The target is a 4Fe-4S dicluster domain-containing protein from Paeniclostridium sordellii.

Target sequence: MIDNLGEKFKSKIKVDCTACKYCIPCPRGVNIPGCFEALNNASMFDDVESVKINMYKFIEENESDASMCIECGKCEAMCPQHINIIDKLKEVKYTFK

Starting nanobody, numbered sequentially along the chain: QVKLQESGGGLVQPGESLTLSCAVSVRDFSNYFMGWYRQAPGKQREMVASITSDGRTWYLDSVKGRFTVSRDNTKNTVKLQMNSLKPEDTAIYYCNALVPTEYGPAEYWGQGTQVTVSS

Here is the predicted structure of the unmutated complex.
């Protein structure tokens, strides 16, 4: 049971971000690891509204949410996981709109 | 030591063109993400154009269609062609270089070159 639960949580991870912060600083101040943590939690717990209120709203209040992205590509150039960060930030924006 | 040197700034009339150049003293220049930033008096520095190691470009909306960034990996240079210049383009323009390393990203800046578009 515990192994199956762990596998179920892993299968719901949307973005394989290690929070290494190589993408920081963003020219527009996007908190990229924070945005991805919120996206993953919303998927893992099947509860977008709770994650929005308890996590993503603080990112928005700090003006560091996905809507600030200008798609410049700096973050993708530095990411050691080769994440398509711009596309994933669009998913974050859609998820928490 | 990584050194970036901008050139090509000056005073121009609205509608005229300038070409900025950035010479970069590195051996692995083709691995660098290169950017042009500008800073007007009293404003924060903003990215206006960038070019990836494999040649993909990005432009700030207010300069898109007027500015063109390019790189020459054999001469270790990045250029910013600025056409149809407007008074709001007046700023110090900075070359920026960014490369991933085993200790994290390394970022380098030039000293800047002044572009003034008369109003």
């Amino acid at each position: 049971m515990i192994d199956n639960l762990g596998e179920k949580f892993k299968s719901k991870i949307k973005v394989d971000c290690t929070a290494c912060k190589y993408c920081i600083p963003c020219p527009r101040g996007v908190n990229i690891p924070g945005c991805f943590e919120a996206l993953n939690n919303a998927s893992m717990f099947d509860d977008v509204e709770s994650v929005k209120i308890n996590m993503y709203k603080f990112i928005e209040e700090n003006e560091s949410d996905a809507s600030m992205c200008i798609e410049c590509g700096k973050c993708e150039a530095m990411c050691p996981q080769h994440i398509n960060i711009i596309d994933k930030l669009k998913e974050v924006k859609y998820t928490f709109k | 030591q990584v050194k970036l040197q901008e050139s090509g700034g000056g005073l121009v009339q609205p509608g005229e063109s300038l070409t900025l150049s950035c010479a970069v003293s590195v051996r692995d220049f083709s691995n660098y993400f290169m950017g042009w930033y500008r800073q007007a008096p009293g404003k924060q520095r903003e990215m206006v154009a960038s070019i990836t190691s494999d040649g993909r470009t990005w432009y700030l909306d207010s300069v898109k269609g007027r500015f063109t960034v390019s790189r020459d990996n054999t001469k270790n240079t990045v250029k910013l062609q600025m056409n149809s210049l407007k008074p709001e383009d007046t700023a110090i323009y900075y070359c920026n270089a960014l490369v991933p390393t085993e200790y994290g990203p390394a970022e380098y800046w030039g000293q800047g070159t002044q572009v003034t578009v008369s109003s």

All structures and outcomes described here are computed predictions rather than measurements, and real binding may differ.

The first round changes the binder's proline 100 to arginine in CDR3, where the proline rests against the target's Met78. Predicted binding is stronger, and this becomes the baseline. Arg100 keeps Met78, reaches the target's Tyr22 and Pro80, and hydrogen-bonds to the Cys79 backbone. Its long stem and polar tip probably suit this mix of nonpolar side chains and accessible backbone.

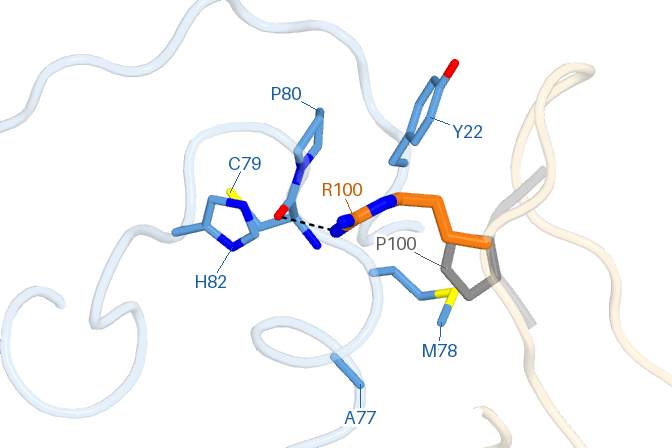
Proline 100 to arginine near the target's Tyr22, Met78, Cys79 and Pro80, with the old side chain gray, the new one orange and target residues blue. Only one of the repeated predictions is pictured each time, with dashes for its possible hydrogen bonds; a bond that most other predictions lack is treated as absent in the text.

Round two changes leucine 98 to alanine, at a CDR3 position lying against the target's Lys74 and Met78. Predicted binding is essentially unchanged, and the baseline stays. Alanine still touches both residues, suggesting that leucine's bulk is dispensable, although neighboring contacts shift and the binder's Ser50 loses its hydrogen bond to the target's Cys72 backbone.

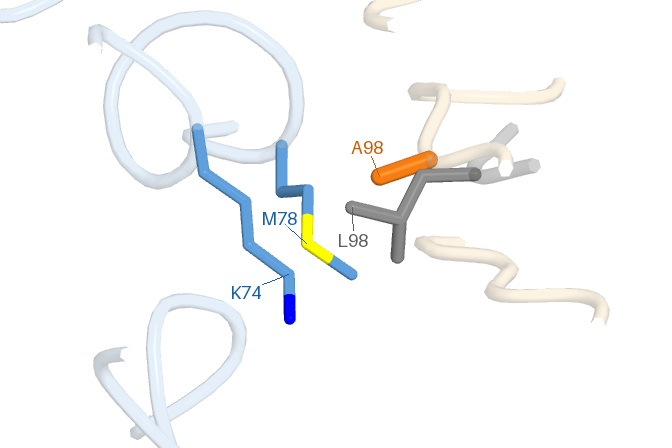
Leucine 98 to alanine beside the target's Lys74 and Met78.

Next comes arginine 100 to serine, replacing the side chain that spans the target's Tyr22, Met78, Cys79 and Pro80. The edit is expected to reduce affinity and is dropped. No reliable binding arrangement emerges; serine is presumably too short to cover that patch.

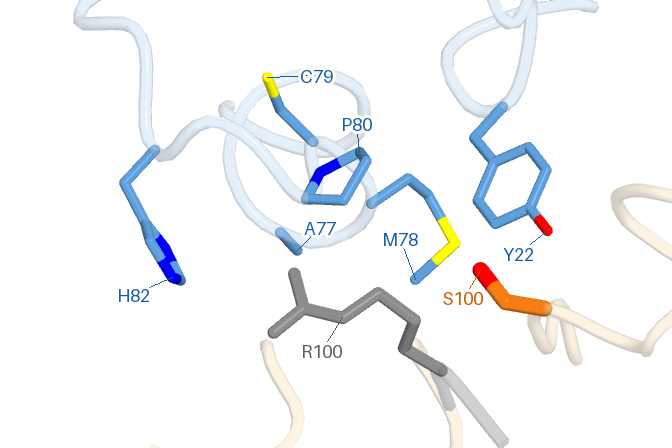
Arginine 100 to serine near the target's Tyr22, Met78, Cys79 and Pro80.

Round four pairs arginine 100 to lysine, at that same patch, with tryptophan 58 to tyrosine in CDR2. The tryptophan covers the target's Ile70, Glu71 and Cys72 and hydrogen-bonds to the Ile70 backbone. The pair ranks about level with the baseline and is not kept. Lys100 retains only Met78, while Tyr58 packs against Ile70 and Cys72 without the hydrogen bond. Opposing effects could be canceling out.

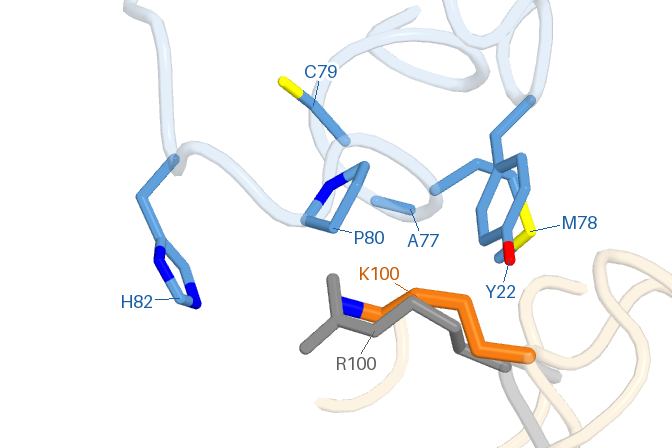
Arginine 100 to lysine near the target's Tyr22, Met78, Cys79 and Pro80.

Round five combines phenylalanine 33 to tyrosine with leucine 98 to alanine. The CDR1 phenylalanine sits on the target's Gly73, Lys74 and Ala77, and the leucine on Lys74 and Met78. Predicted binding is improved, and both edits enter the baseline. Tyr33 preserves the ring's packing and adds hydrogen bonding to the backbone of Cys72 and Lys74, while Ala98 touches only Met78. Since the alanine alone made little difference, the new hydroxyl is the likely source of the gain.

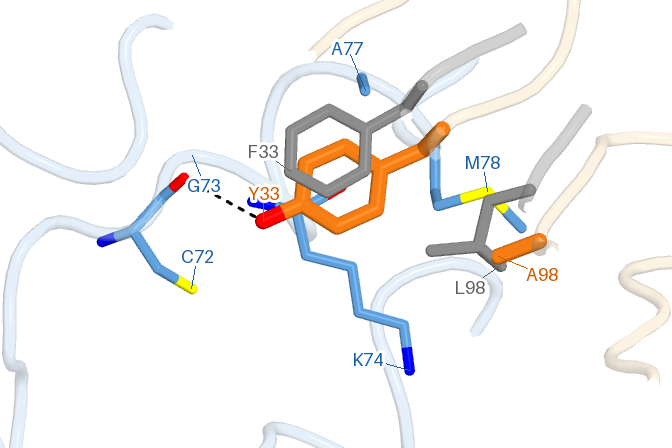
Phenylalanine 33 to tyrosine and leucine 98 to alanine, with the target's Cys72, Gly73, Lys74, Ala77 and Met78.

Round six tests tryptophan 58 to tyrosine alone. In this baseline the tryptophan contacts the target's Ile70 and Cys72 and hydrogen-bonds to the Ile70 backbone. The edit is expected to enhance affinity and is carried forward. Tyr58 keeps the packing but loses the hydrogen bond, so the contacts do not explain the gain.

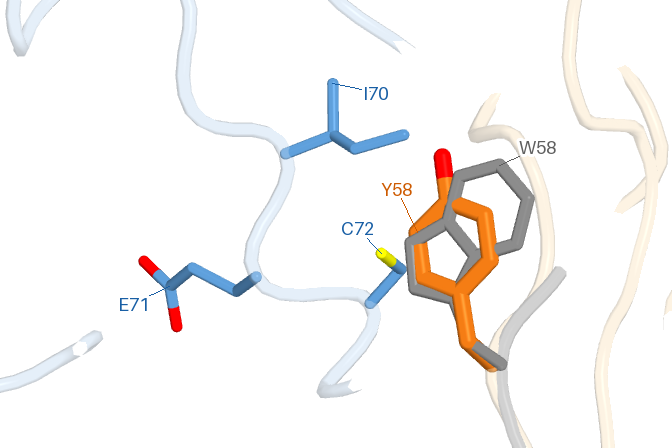
Tryptophan 58 to tyrosine beside the target's Ile70, Glu71 and Cys72.

Tyrosine 33 to methionine and glutamate 107 to aspartate follow together. The tyrosine bonds to the target's Cys72 backbone and covers Gly73, Lys74 and Ala77; the CDR3 glutamate forms a salt bridge with Lys74. Predicted binding is much weaker, and neither edit is kept. The complex cannot be modelled with confidence. Methionine lacks the ring and hydroxyl, and the shorter aspartate may struggle to reach Lys74, so either could be responsible.

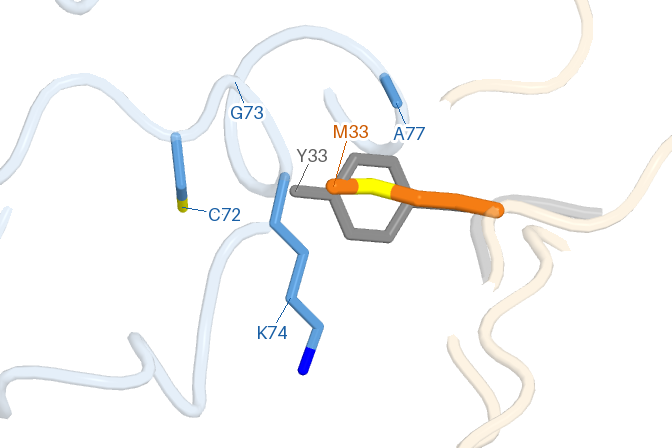
Tyrosine 33 to methionine near the target's Cys72, Gly73, Lys74 and Ala77.

Round eight changes tyrosine 33 to lysine, on the same target segment, and glycine 104 to alanine, where CDR3 grazes the target's Tyr22. The variant ranks far lower and is discarded. Its placement on the target is uncertain. Lysine would put a positive charge near the target's Lys74, and alanine could restrict the loop, but their effects cannot be separated.

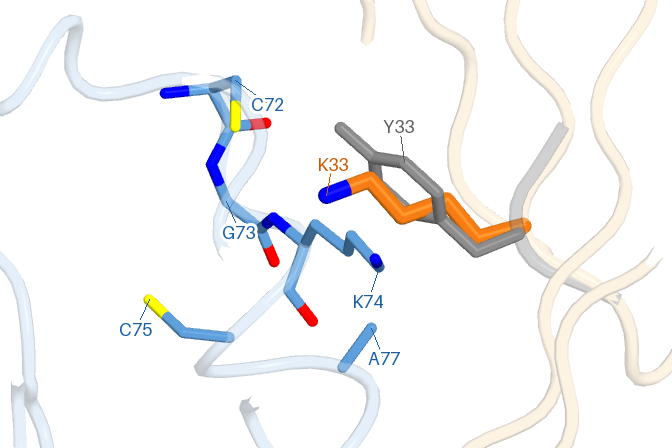
Tyrosine 33 to lysine, laid onto the baseline's pose, near the target's Cys72, Gly73, Lys74 and Ala77.

In round nine the edit is alanine 98 to tryptophan, replacing a methyl group that touches the target's Met78. It is predicted to diminish binding, so alanine stays. Trp98 reaches the target's Pro25 and Lys74 as well as Met78, and the binder's Arg56 gains a salt bridge with the target's Glu76. However, the bridge from the binder's Glu107 to Lys74 disappears. A site that accepts alanine or leucine may be unable to hold so large a ring without disturbing its neighbors.

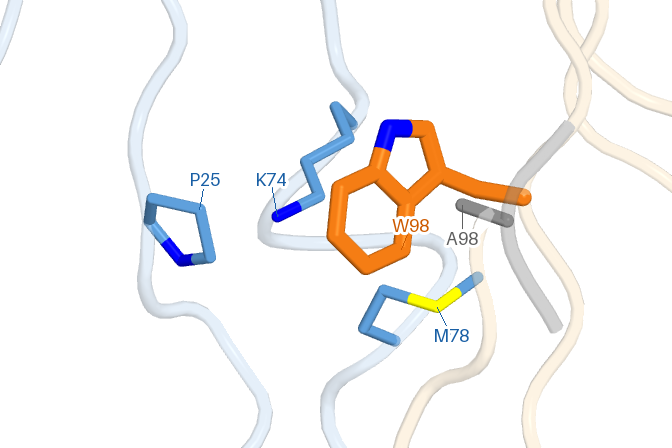
Alanine 98 to tryptophan among the target's Pro25, Lys74 and Met78.

Round ten introduces tyrosine 58 to lysine and alanine 106 to glycine. The tyrosine lies on the target's Ile70 and Cys72, while the CDR3 alanine only brushes Met78. Predicted binding is sharply reduced, leaving the baseline in place. No dependable complex is obtained, perhaps because a charged chain replaces an aromatic face or because glycine loosens the loop.

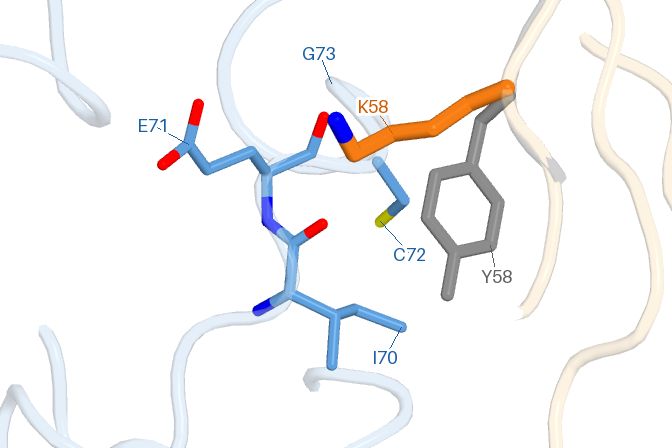
Tyrosine 58 to lysine, laid onto the baseline's pose, near the target's Ile70, Glu71 and Cys72.

The next edits are serine 50 to asparagine in CDR2 and valine 99 to threonine in CDR3, at positions in marginal contact with the target's Cys72 and Met78, respectively. Together they are expected to reduce affinity greatly and are set aside. Both contacts remain marginal, while the binder's framework residue Met47 shifts from the target's Cys72 to Ile70. These small changes leave the size of the loss unexplained.

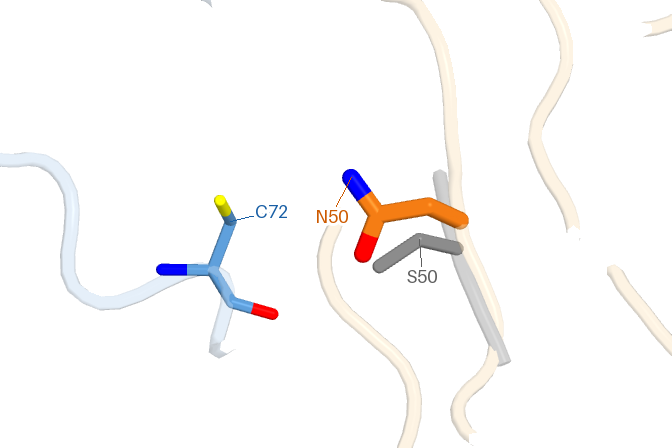
Serine 50 to asparagine beside the target's Cys72.

Round twelve joins tyrosine 33 to phenylalanine with proline 105 to isoleucine. The tyrosine bonds to the target's Cys72 backbone and packs along Gly73, Lys74 and Ala77; the CDR3 proline touches Tyr22. This design ranks lower and is not adopted. Ile105 keeps Tyr22 and adds Met78, whereas Phe33 loses the hydrogen bond and Ala77. The result fits a role for the hydroxyl, although isoleucine may also contribute.

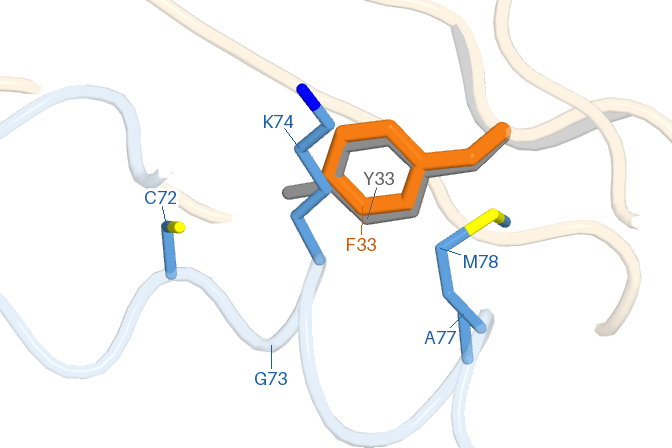
Tyrosine 33 to phenylalanine near the target's Cys72, Gly73, Lys74 and Ala77.

Round thirteen changes arginine 100 to tyrosine and proline 105 to asparagine. Both original residues touch the target's Tyr22, and the arginine also packs against Met78 and Pro80 and bonds to the backbone of Ala77 and Cys79. Predicted binding falls steeply, so the baseline holds. The variant has no well-defined position on the target. A rigid ring may be unable to reproduce arginine's bonding, and polar asparagine may suit its greasy surroundings poorly.

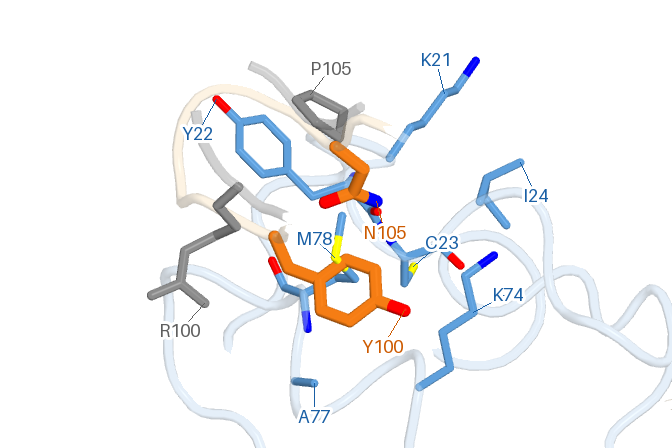
Arginine 100 to tyrosine and proline 105 to asparagine, laid onto the baseline's pose, near the target's Tyr22, Ala77 and Met78.

Round fourteen combines tyrosine 33 to methionine with arginine 100 to histidine, replacing the residues that bond to the target's backbone at Cys72 and at Ala77 and Cys79, respectively. The pair is predicted to diminish binding severely and is dropped. Met33 still touches Lys74 and Ala77, and His100 keeps Tyr22, Met78 and Pro80, but neither bonds to the backbone. Those losses probably outweigh a new hydrogen bond from the binder's Ser50 to Cys72 and a salt bridge from its Arg56 to the target's Glu76.

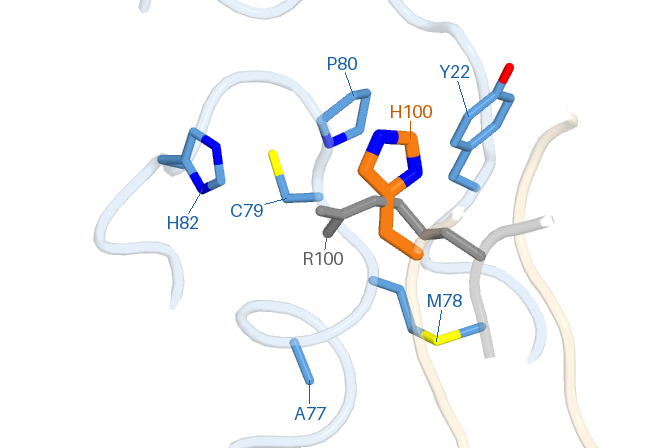
Arginine 100 to histidine near the target's Tyr22, Ala77, Met78, Cys79 and Pro80.

Serine 50 to threonine then accompanies glycine 104 to tyrosine, at positions that skim the target's Cys72 and Tyr22, respectively. The variant ranks far below the baseline, which is retained. Neither larger side chain makes closer contact, though the backbone of the binder's Tyr103 gains a hydrogen bond to Tyr22. The contacts do not account for the drop; crowding or loop strain is possible.

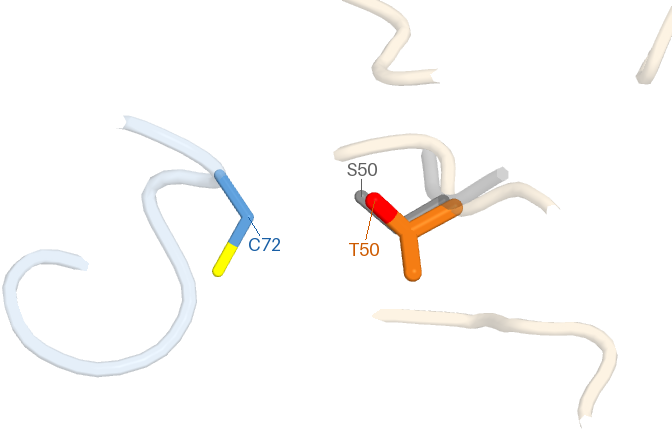
Serine 50 to threonine beside the target's Cys72.

Round sixteen changes aspartate 54 to glutamate and proline 105 to methionine. The CDR2 aspartate has no persistent target contact, and the proline rests on the target's Tyr22. Predicted binding is stronger, and both edits are kept. Glu54 likewise makes no lasting contact, while Met105 extends across the target's Cys23, Pro25, Lys74 and Met78, and the backbone of the binder's Glu102 bonds to Tyr22. Flexible, nonpolar methionine plausibly fits this surface well, but neither edit is tested alone.

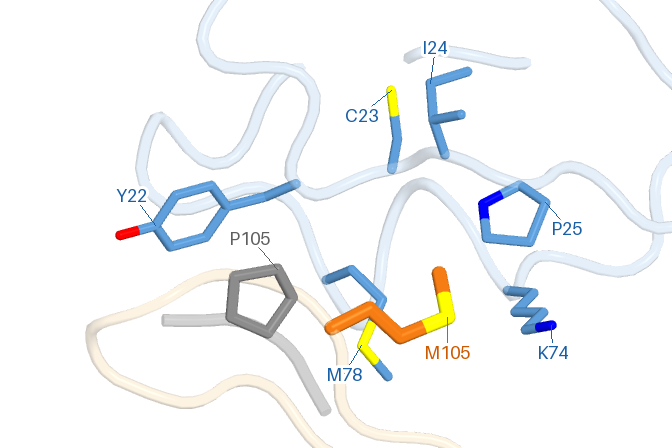
Proline 105 to methionine among the target's Tyr22, Cys23, Pro25, Lys74 and Met78.

The best design overall carries Tyr33, Glu54, Tyr58, Ala98, Arg100 and Met105. It ranks far above the starting nanobody, with moderate confidence in its predicted interface.

Final sequence: QVKLQESGGGLVQPGESLTLSCAVSVRDFSNYYMGWYRQAPGKQREMVASITSEGRTYYLDSVKGRFTVSRDNTKNTVKLQMNSLKPEDTAIYYCNAAVRTEYGMAEYWGQGTQVTVSS

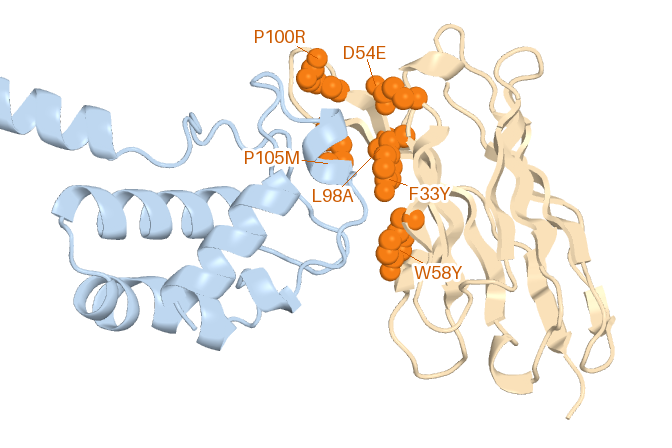
The final complex, with the target pale blue, the binder pale orange and side chains that differ from the start shown as orange spheres.

For this target, the predictions favor binder side chains that pack closely while hydrogen-bonding to its backbone: tyrosine at 33 for the Cys72 to Ala77 stretch, and arginine at 100 for the Tyr22, Met78, Cys79 and Pro80 patch. They also favor tyrosine over tryptophan at 58, against Ile70 and Cys72, and, less certainly, a flexible nonpolar residue at 105 reaching toward Pro25 and Met78. The binder's Met47 packs against the target's Pro27 and Cys72, and its Glu107 pairs with Lys74, completing the modelled interface.

The predictions disfavor a bulky ring at binder position 98 and a short serine at 100. Replacing Tyr33, putting a ring at 100 or lysine at 58, and enlarging Ser50 or Gly104 also look unfavorable, although those edits are seen only in pairs. Extra contacts alone do not ensure stronger predicted binding, especially when an existing hydrogen bond or salt bridge is lost.